Engineer: The target is an HNH domain-containing protein from a marine sediment metagenome: MKIKIDPLDKLVAKYIKLRDKWCQRCSGTSGLQTAHFHSRRKRSVRYDEDNLCLLCFGCHSYLDGNPLEKVEFFKQRLGDRFDFLVARANRPAKPDKSAIALYLKERIKEME

The starting nanobody, numbered sequentially along its chain, is: EVQLVESGGGLVQAGGSLRLSCVASGITLEVNNVAWYRQPPGNERDWVATISKDETRYADSVKGRFTVSRDNAKNTLYLQMNSLEPEDTATYYCWDSDNDIWGQGTLVTVSS

Folding the sequences together gives this model.
């Protein structure tokens, strides 16, 4: 039942690292990982930039082990966009991977 | 509309057992992180157990006595509570962290 990492997962992870720069919970710069709010199994939001943020290993593990705090962390980050993300996650949609890839490549180019 | 509805609470003698149910509508629980919490009279809500796609976790106070499970065909979360103690008296809530939604709760009273 393991979700395979695909090239678009890697592309969005690169974008998130450039966007966020350091751990979004503690501001640390070591052991940075791309953390998901909704599982990759929720395909409508798998590559959604609001579904992802950069966390160090310690904060990522802590929030995964403390789901109530994880919810509050993402609510604080996203503000009003949190409810829109939840709505997108609950409505199954086939992602347009080509359009997403073009978007992410352009955003990355602007930051480099 | 997304709803979680708990049931199965009631009065039970110490040492007894109860099985709580949490039925979801408007969402599918299968891949969500879903949890049981409880609120003892006059106290804050305490975490009891969490079930995710591939993992279950329990508070130390209930390990070995409580079992969380999920029936995906019925879109229902269960909490089997064995060897109940008076300290287990609380209103029990189910929570879907993906949607940040709570049920209304079901009261469990354990008499000595």
């Amino acid at each position: 039942m393991k979700i395979k990492i695909d090239p678009l997962d890697k592309l969005v992870a690169k974008y998130i690292k450039l966007r966020d720069k350091w751990c979004q919970r503690c501001s640390g710069t070591s052991g940075l990982q791309t953390a998901h709010f909704h599982s990759r199994r929720k395909r409508s939001v798998r590559y959604d930039e609001d579904n992802l943020c950069l966390l160090c290993f310690g904060c990522h593990s802590y929030l995964d082990g403390n789901p109530l705090e994880k919810v509050e962390f993402f609510k604080q980050r996203l503000g009003d966009r949190f409810d829109f993300l939840v709505a997108r996650a609950n409505r199954p949609a086939k992602p347009d991977k080509s359009a997403i890839a073009l978007y992410l490549k352009e955003r990355i180019k602007e930051m480099e | 509309e997304v709803q979680l509805v708990e049931s199965g609470g009631g009065l039970v003698q110490a040492g007894g057992s109860l099985r709580l149910s949490c039925v979801a509508s408007g969402i599918t629980l299968e891949v969500n992180n879903v949890a049981w919490y409880r609120q003892p009279p006059g106290n804050e809500r305490d975490w009891v157990a969490t079930i995710s796609k591939d993992e279950t976790r329990y508070a130390d106070s209930v390990k070995g006595r409580f079992t969380v499970s999920r029936d995906n065909a019925k879109n229902t979360l269960y909490l089997q509570m064995n060897s109940l103690e008076p300290e287990d008296t609380a209103t029990y809530y189910c929570w879907d962290s993906d949607n940040d939604i709570w049920g209304q709760g079901t009261l469990v009273t354990v008499s000595s």

Analyst: All structures and binding outcomes here are computed predictions, not measurements.

Engineer: The first mutant combines p.Val31Pro, p.Asn32Gln and p.Ser97Val. In the binder's CDR1, Val31 rests against target Arg41 and Lys42, and Asn32 hydrogen-bonds to that lysine. In CDR3, Ser97 grazes target Phe37, Pro67 and Val71. Does it bind more or less avidly?

Analyst: Far less avidly, the prediction suggests, with no reliable placement on the target. The three mutations' effects can't be separated, and the starting design remains the reference.

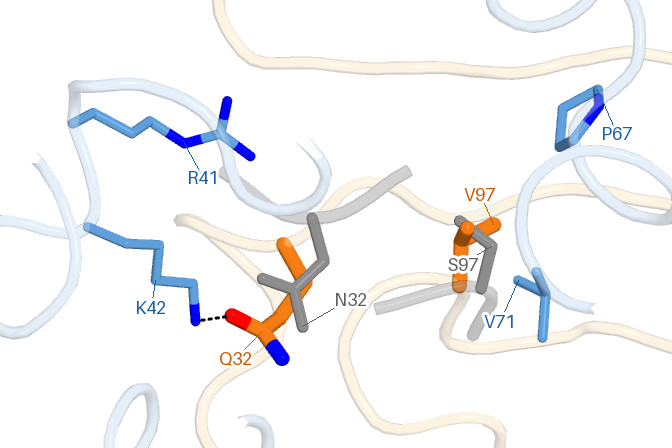
Binder p.Ser97Val and p.Asn32Gln, old side chains gray and new orange, with target Arg41, Lys42, Pro67 and Val71 in blue. These views use one predicted model apiece and draw its polar contacts as dashes; the description keeps to bonds found in a majority of the models.

Engineer: Asn99 in CDR3 hydrogen-bonds to target Asn90. Does p.Asn99Leu strengthen the binder's hold?

Analyst: No, predicted binding gets much weaker, and no clear binding mode emerges. Leucine is similar in size but lacks the amide, so the missing hydrogen bond may be responsible.

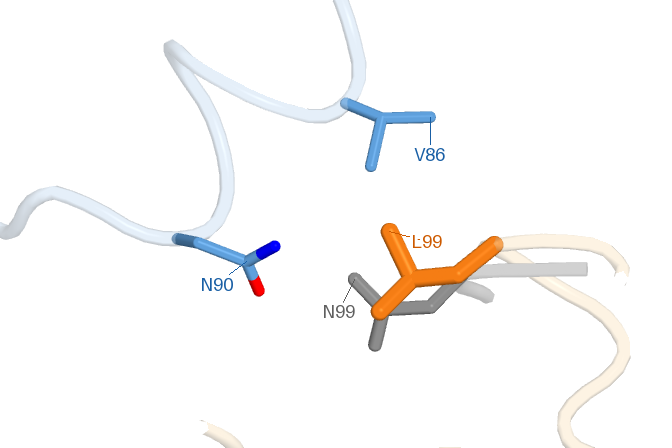
Binder p.Asn99Leu, overlaid on the reference pose, with target Val86 and Asn90.

Engineer: Trp95 in CDR3 lies against target Pro67, Leu68 and Val71. Does p.Trp95Tyr weaken or strengthen the association?

Analyst: It weakens it greatly in the model, leaving the pose uncertain. Tyrosine's smaller ring probably covers this hydrophobic helical patch less well.

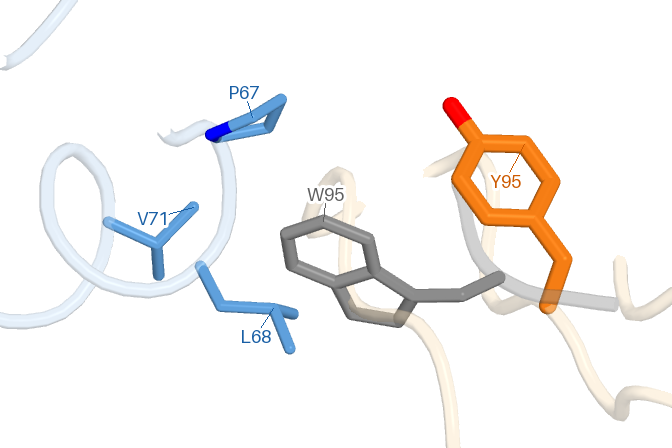
Binder p.Trp95Tyr with target Pro67, Leu68 and Val71.

Engineer: Binder Ile27 and Asp54 just brush target Asn90 and Met1, respectively. Binder Asp98 hydrogen-bonds to target His38 and forms a salt bridge with Lys42. Is binding better with p.Ile27Val, p.Asp54Glu and p.Asp98Leu?

Analyst: No, it's predicted to be far worse, without a dependable pose. Losing Asp98's polar contacts is a plausible cause, though this mutant doesn't isolate it.

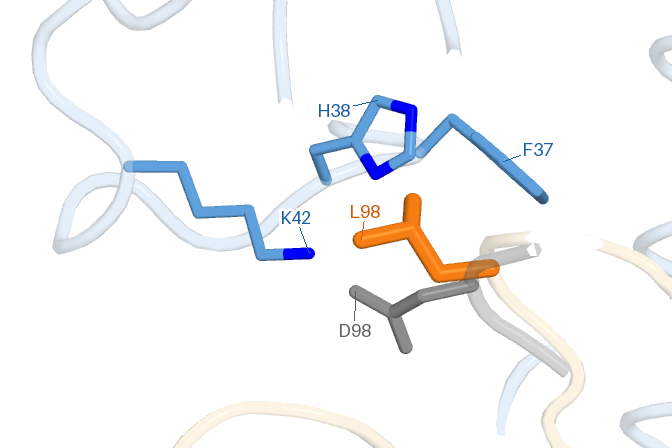
Binder p.Asp98Leu, overlaid on the reference pose, with target Phe37, His38 and Lys42.

Engineer: Binder Ser97 only skims target Phe37, Pro67 and Val71. Tighter or looser binding after p.Ser97His?

Analyst: Much looser, by prediction, and the binder finds no settled position. Histidine's polar ring may be a poor match for those nonpolar neighbours.

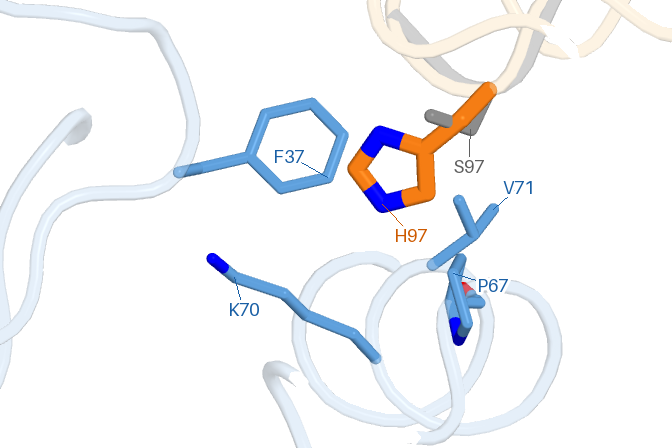
Binder p.Ser97His, overlaid on the reference pose, with target Phe37, Pro67, Lys70 and Val71.

Engineer: In CDR2, Lys53 leans on target Arg41, and Arg57 grazes target Asp64 and Gly65. Binder Asp100 contacts target Val71 and salt-bridges to Lys75, but sits near the like-charged Glu72. Will p.Lys53Arg, p.Arg57Phe and p.Asp100Asn let the binder engage more strongly?

Analyst: No, it's expected to engage far less strongly. With no trustworthy pose, the contacts can't explain why.

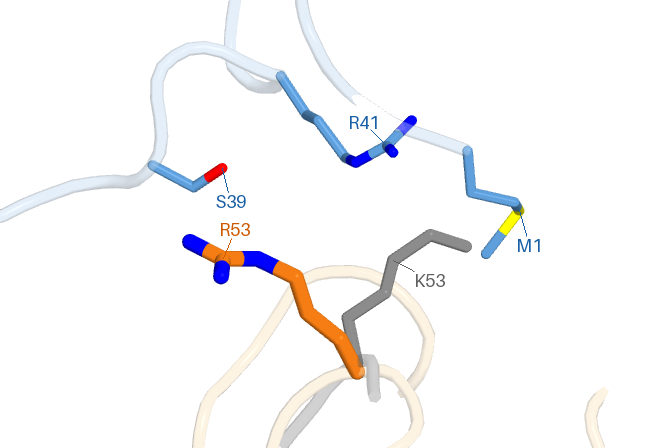
Binder p.Lys53Arg, overlaid on the reference pose, with target Met1, Ser39 and Arg41.

Engineer: Ile27 in CDR1 hardly reaches target Asn90. After p.Ile27Arg, does the binder bind more or less avidly?

Analyst: Far less avidly in the prediction, with its placement unresolved. So slight a contact doesn't explain that; perhaps isoleucine supports the loop's shape.

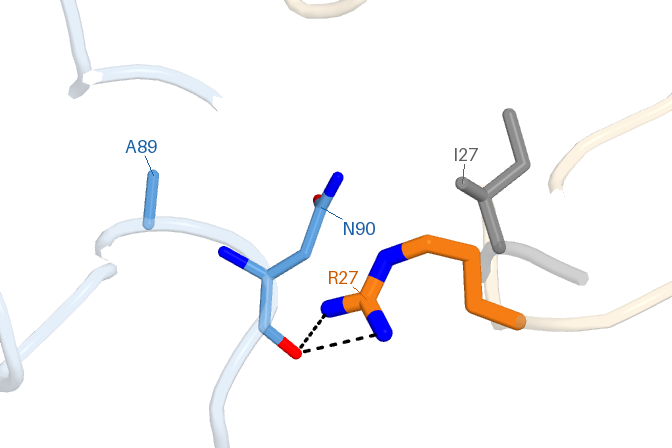
Binder p.Ile27Arg with target Ala89 and Asn90.

Engineer: Binder Lys53 meets target Arg41, binder Ser97 skims the patch around target Pro67, and binder Asp100 pairs with target Lys75 near Glu72. Do p.Lys53Asn, p.Ser97Tyr and p.Asp100Ser strengthen the hold?

Analyst: Yes, they strengthen predicted binding, and all three enter the reference. Asn53 hydrogen-bonds to target Ser39, Tyr97 settles against target Pro67 and Val71, and Ser100 only brushes target Val71 and Lys75. Elsewhere, binder Asn33 and Tyr37 gain hydrogen bonds to the backbones of target Phe37 and Leu68, respectively, and binder Trp47 meets target Pro67.

The salt bridges from binder positions 98 and 100 both go. Added aromatic packing and less repulsion from target Glu72 may outweigh that, but no single mutation can take the credit.

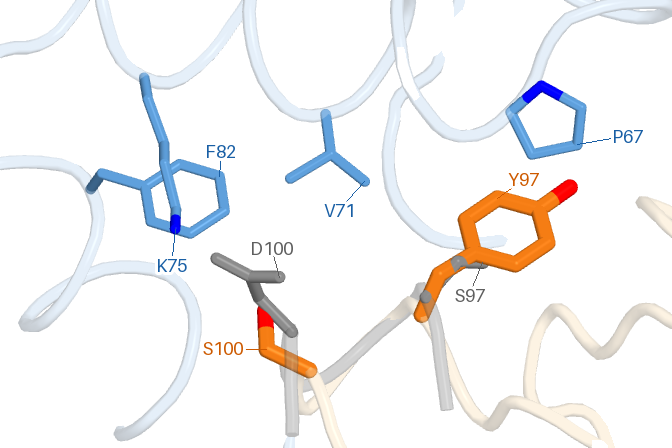
Binder p.Asp100Ser and p.Ser97Tyr with target Pro67, Val71, Lys75 and Phe82.

Engineer: Binder Asn53 now hydrogen-bonds to target Ser39. Does reverting it with p.Asn53Lys weaken or strengthen the association?

Analyst: It sharply weakens the modelled association, and no convincing pose remains. The short, neutral amide may suit this positively charged target loop better than lysine, at least alongside binder Tyr97 and Ser100.

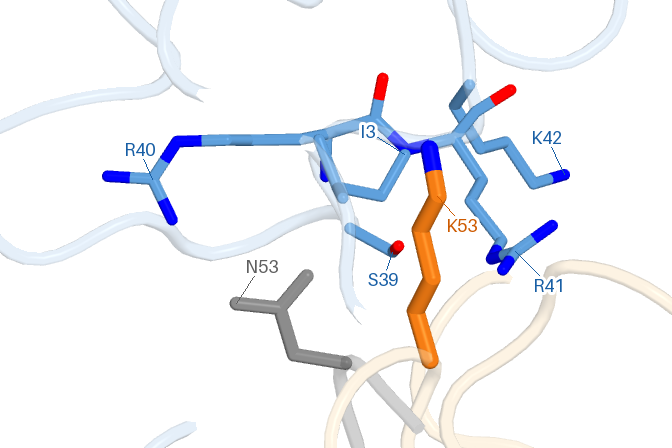
Binder p.Asn53Lys, overlaid on the reference pose, with target Ser39, Arg40, Arg41 and Lys42.

Engineer: Binder Val31 touches target Arg41 and Lys42, binder Asn32 bonds to that lysine, and binder Arg57 now salt-bridges to target Asp64. Is binding better with p.Val31Asp, p.Asn32Asp and p.Arg57Tyr?

Analyst: No, it's computed to be much worse, with no clear docking position. Acids facing a basic loop apparently aren't enough, and losing the valine's packing or the arginine's salt bridge could hurt.

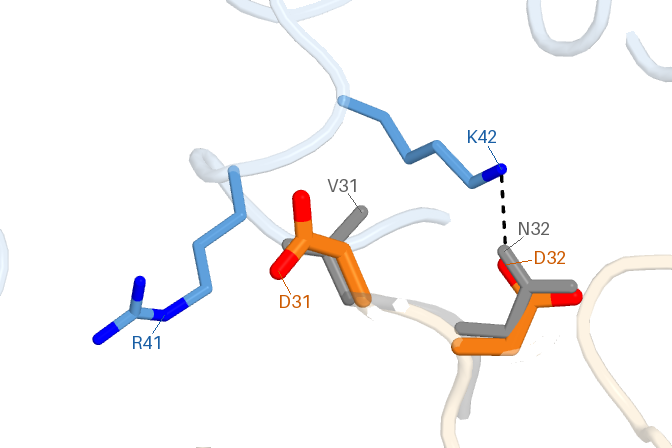
Binder p.Val31Asp and p.Asn32Asp with target Arg41 and Lys42.

Engineer: Binder Asp98 sits against target His38 and hydrogen-bonds to it. Tighter or looser after p.Asp98Ile?

Analyst: Far looser, the model says, and the pose is unreliable. Isoleucine's side chain can't hydrogen-bond, which probably matters at this polar spot.

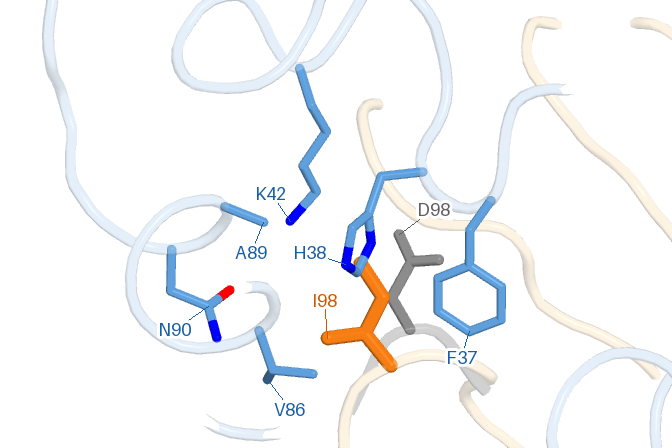
Binder p.Asp98Ile, overlaid on the reference pose, with target residues including Phe37, His38 and Lys42.

Engineer: Binder Asn99 still hydrogen-bonds to target Asn90. Will p.Asn99Ile let the binder engage more strongly?

Analyst: No, far less strongly, by prediction. Isoleucine rests on target Val86 instead. Taken with the leucine result, this suggests hydrophobic contact can't replace the hydrogen bond.

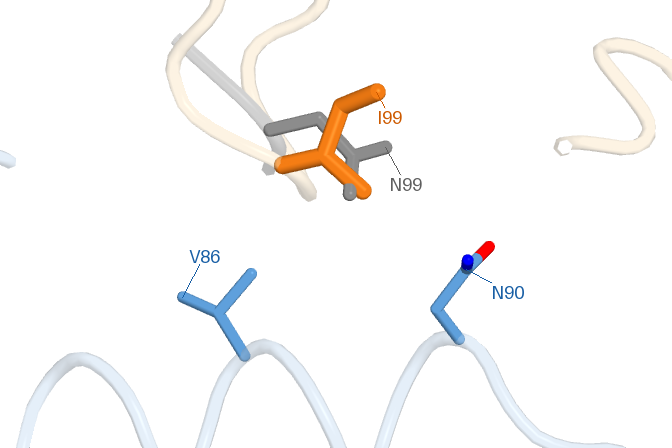
Binder p.Asn99Ile with target Val86 and Asn90.

Engineer: What about p.Asp98Asn, at the residue bonded to target His38? Does the binder bind more or less avidly?

Analyst: Much less avidly, it seems from the model, which can't place it securely. Asparagine keeps the size and can still hydrogen-bond, so the negative charge probably matters.

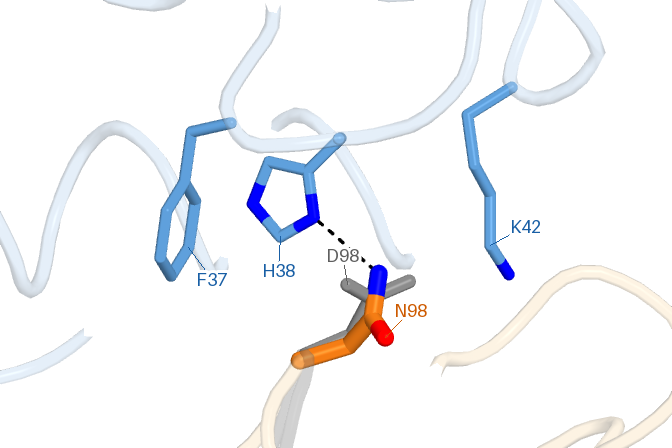
Binder p.Asp98Asn with target Phe37, His38 and Lys42.

Engineer: Asn33 in CDR1 hydrogen-bonds to the backbone of target Phe37. Does p.Asn33Tyr strengthen the hold?

Analyst: Yes, it greatly strengthens predicted binding, and this mutant becomes the reference. Tyr33 lies against target Pro67, while binder Tyr97 takes over bonding to the target's Phe37 backbone and adds packing against Phe37 and Lys70.

Binder Tyr37 and Asn53 lose their hydrogen bonds to target Leu68 and Ser39, and binder Trp47 leaves target Pro67. The gain likely reflects an interface reseated around Tyr33 and Tyr97.

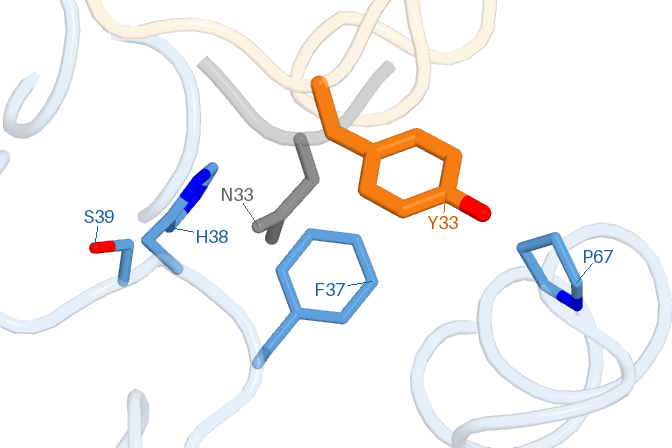
Binder p.Asn33Tyr with target Phe37, His38, Ser39 and Pro67.

Engineer: In this reference, binder Asp98 bonds to target His38 and also touches Lys42. Does p.Asp98Asn weaken or strengthen the association here?

Analyst: It again weakens it severely in the prediction, with no definite pose. That supports a need for negative charge near target Lys42, even without a salt bridge.

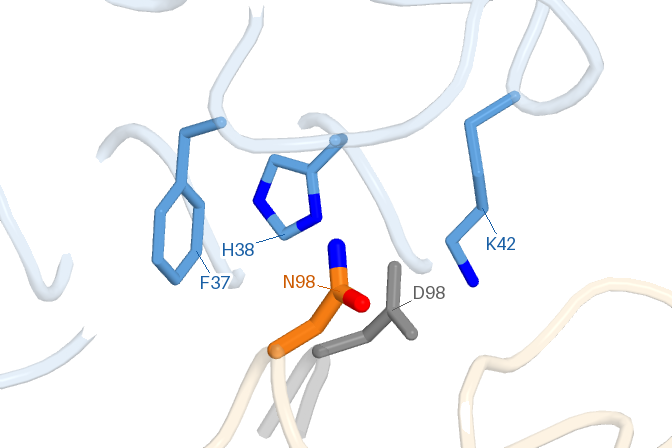
Binder p.Asp98Asn, overlaid on the reference pose, with target Phe37, His38 and Lys42.

Engineer: Binder Val31 touches target Lys42, binder Trp95 covers target Pro67, Leu68 and Val71, and binder Asn99 bonds to target Asn90. Is binding better with p.Val31Glu, p.Trp95Met and p.Asn99Thr?

Analyst: No, it's predicted to be far worse, and the arrangement is uncertain. Losing the broad ring or the amide could each contribute, judging from the earlier single mutants.

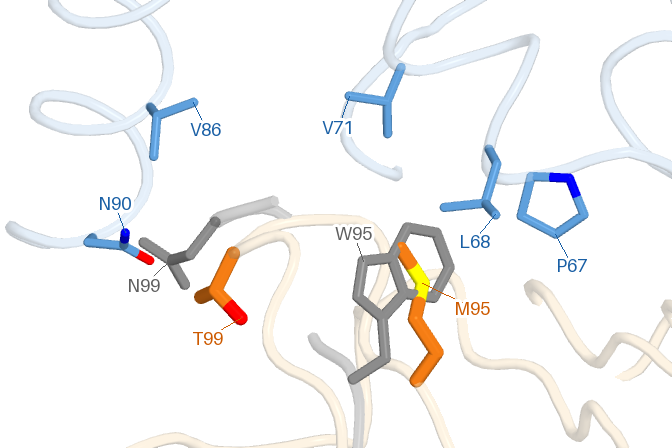
Binder p.Trp95Met and p.Asn99Thr with target Pro67, Leu68, Val71, Val86 and Asn90.

Engineer: Binder Asn32, Asp98 and Ser100 now hydrogen-bond to target Lys42, His38 and Lys75, respectively, and the serine also meets target Phe82. Tighter or looser after p.Asn32Ser, p.Asp98Asn and p.Ser100Asp?

Analyst: Much looser, as modelled, with no credible placement. Since p.Asp98Asn is so damaging alone, this says little about the other two.

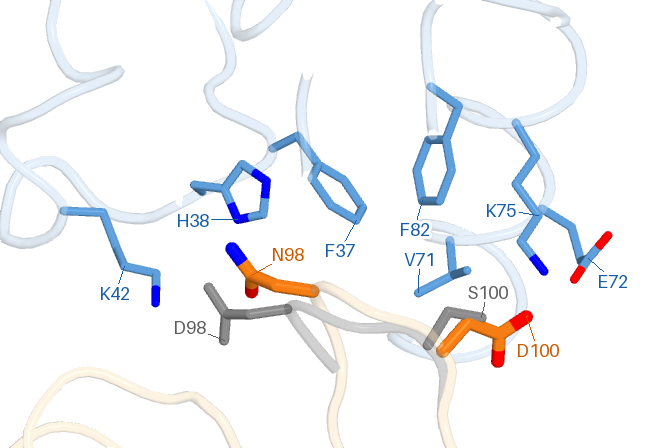
Binder p.Asp98Asn and p.Ser100Asp, overlaid on the reference pose, with target His38, Lys42, Glu72, Lys75 and Phe82.

Engineer: Binder Asn53 now hydrogen-bonds to target Arg41. Binder Trp95 covers the target's Pro67 patch, and binder Asp98 meets target His38 and Lys42. Will p.Asn53Arg, p.Trp95Val and p.Asp98Thr let it engage more strongly?

Analyst: No, expected engagement is far weaker, and the pose is unresolved. Charge repulsion from the arginine, reduced hydrophobic cover and the missing acid are all possible causes.

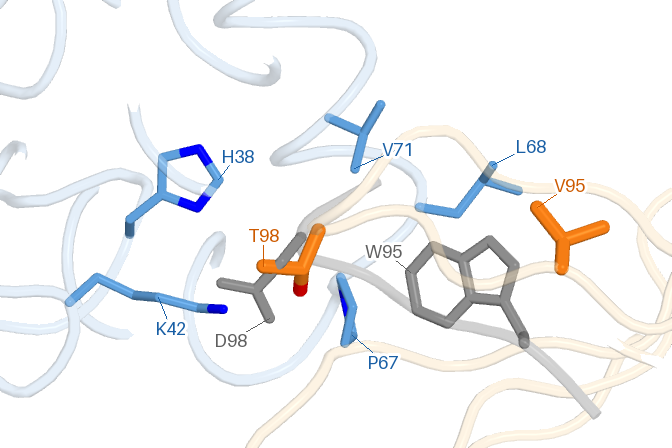
Binder p.Asp98Thr and p.Trp95Val with target His38, Lys42, Pro67, Leu68 and Val71.

Engineer: Binder Ile27 grazes target Asn90. Binder Tyr97 bonds to the target's backbone and contacts its Phe37, Pro67, Lys70 and Val71, while binder Ser100 meets target Lys75 and Phe82. After p.Ile27Leu, p.Tyr97Asn and p.Ser100Ala, is binding more or less avid?

Analyst: Far less avid, the prediction suggests. Leu27 makes no consistent contact, Asn97 keeps only target Pro67, and Ala100 just brushes target Val71. Binder Trp95 also loses target Pro67. Binder Tyr33 gains a bond to the backbone of target Asp64, and binder Asp98 salt-bridges to target Lys42, but these apparently can't offset the lost packing and hydrogen bonds.

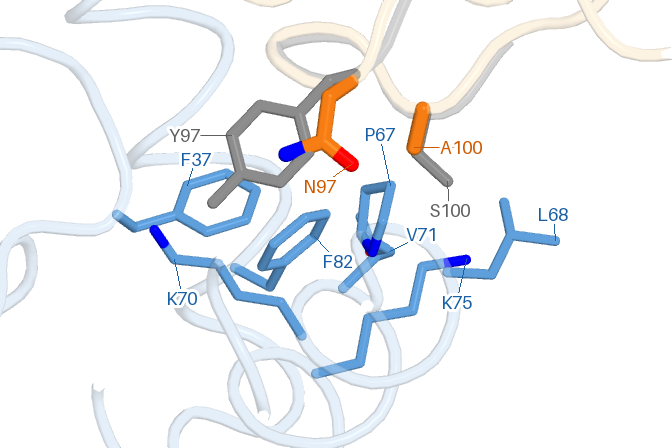
Binder p.Tyr97Asn and p.Ser100Ala with target Phe37, Pro67, Lys70, Val71, Lys75 and Phe82.

Engineer: Which design is best overall?

Analyst: The one carrying p.Asn33Tyr, p.Lys53Asn, p.Ser97Tyr and p.Asp100Ser, which has a confidently modelled interface and far better predicted binding than the start: EVQLVESGGGLVQAGGSLRLSCVASGITLEVNYVAWYRQPPGNERDWVATISNDETRYADSVKGRFTVSRDNAKNTLYLQMNSLEPEDTATYYCWDYDNSIWGQGTLVTVSS

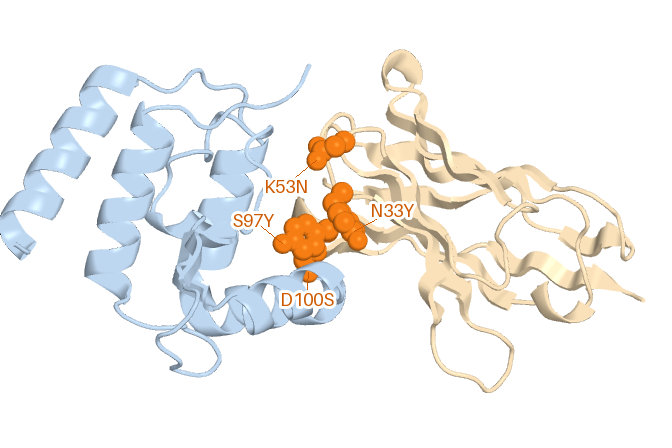
The final complex, target pale blue and binder pale orange, with side chains that differ from the start as orange spheres.

Engineer: What does this target want from a binder?

Analyst: The predictions favor aromatic cover of the target's helical patch at Pro67, Leu68 and Val71. Binder Trp95, Tyr97 and Tyr33 supply it, with framework Tyr37 and Trp102 alongside, and Tyr97 also bonds to the target's Phe37 backbone.

Around that patch, they favor short polar side chains: a charged Asp98 for target His38 and Lys42, Asn99 for target Asn90, and Asn53 for target Arg41. Binder Val31 and Asn32 meet target Lys42, and binder Ser100 bonds to target Lys75, though no mutant tests those three individually.

They disfavor neutralizing binder Asp98, shrinking Trp95, making position 99 hydrophobic, or placing histidine at 97, lysine at 53 or arginine at 27.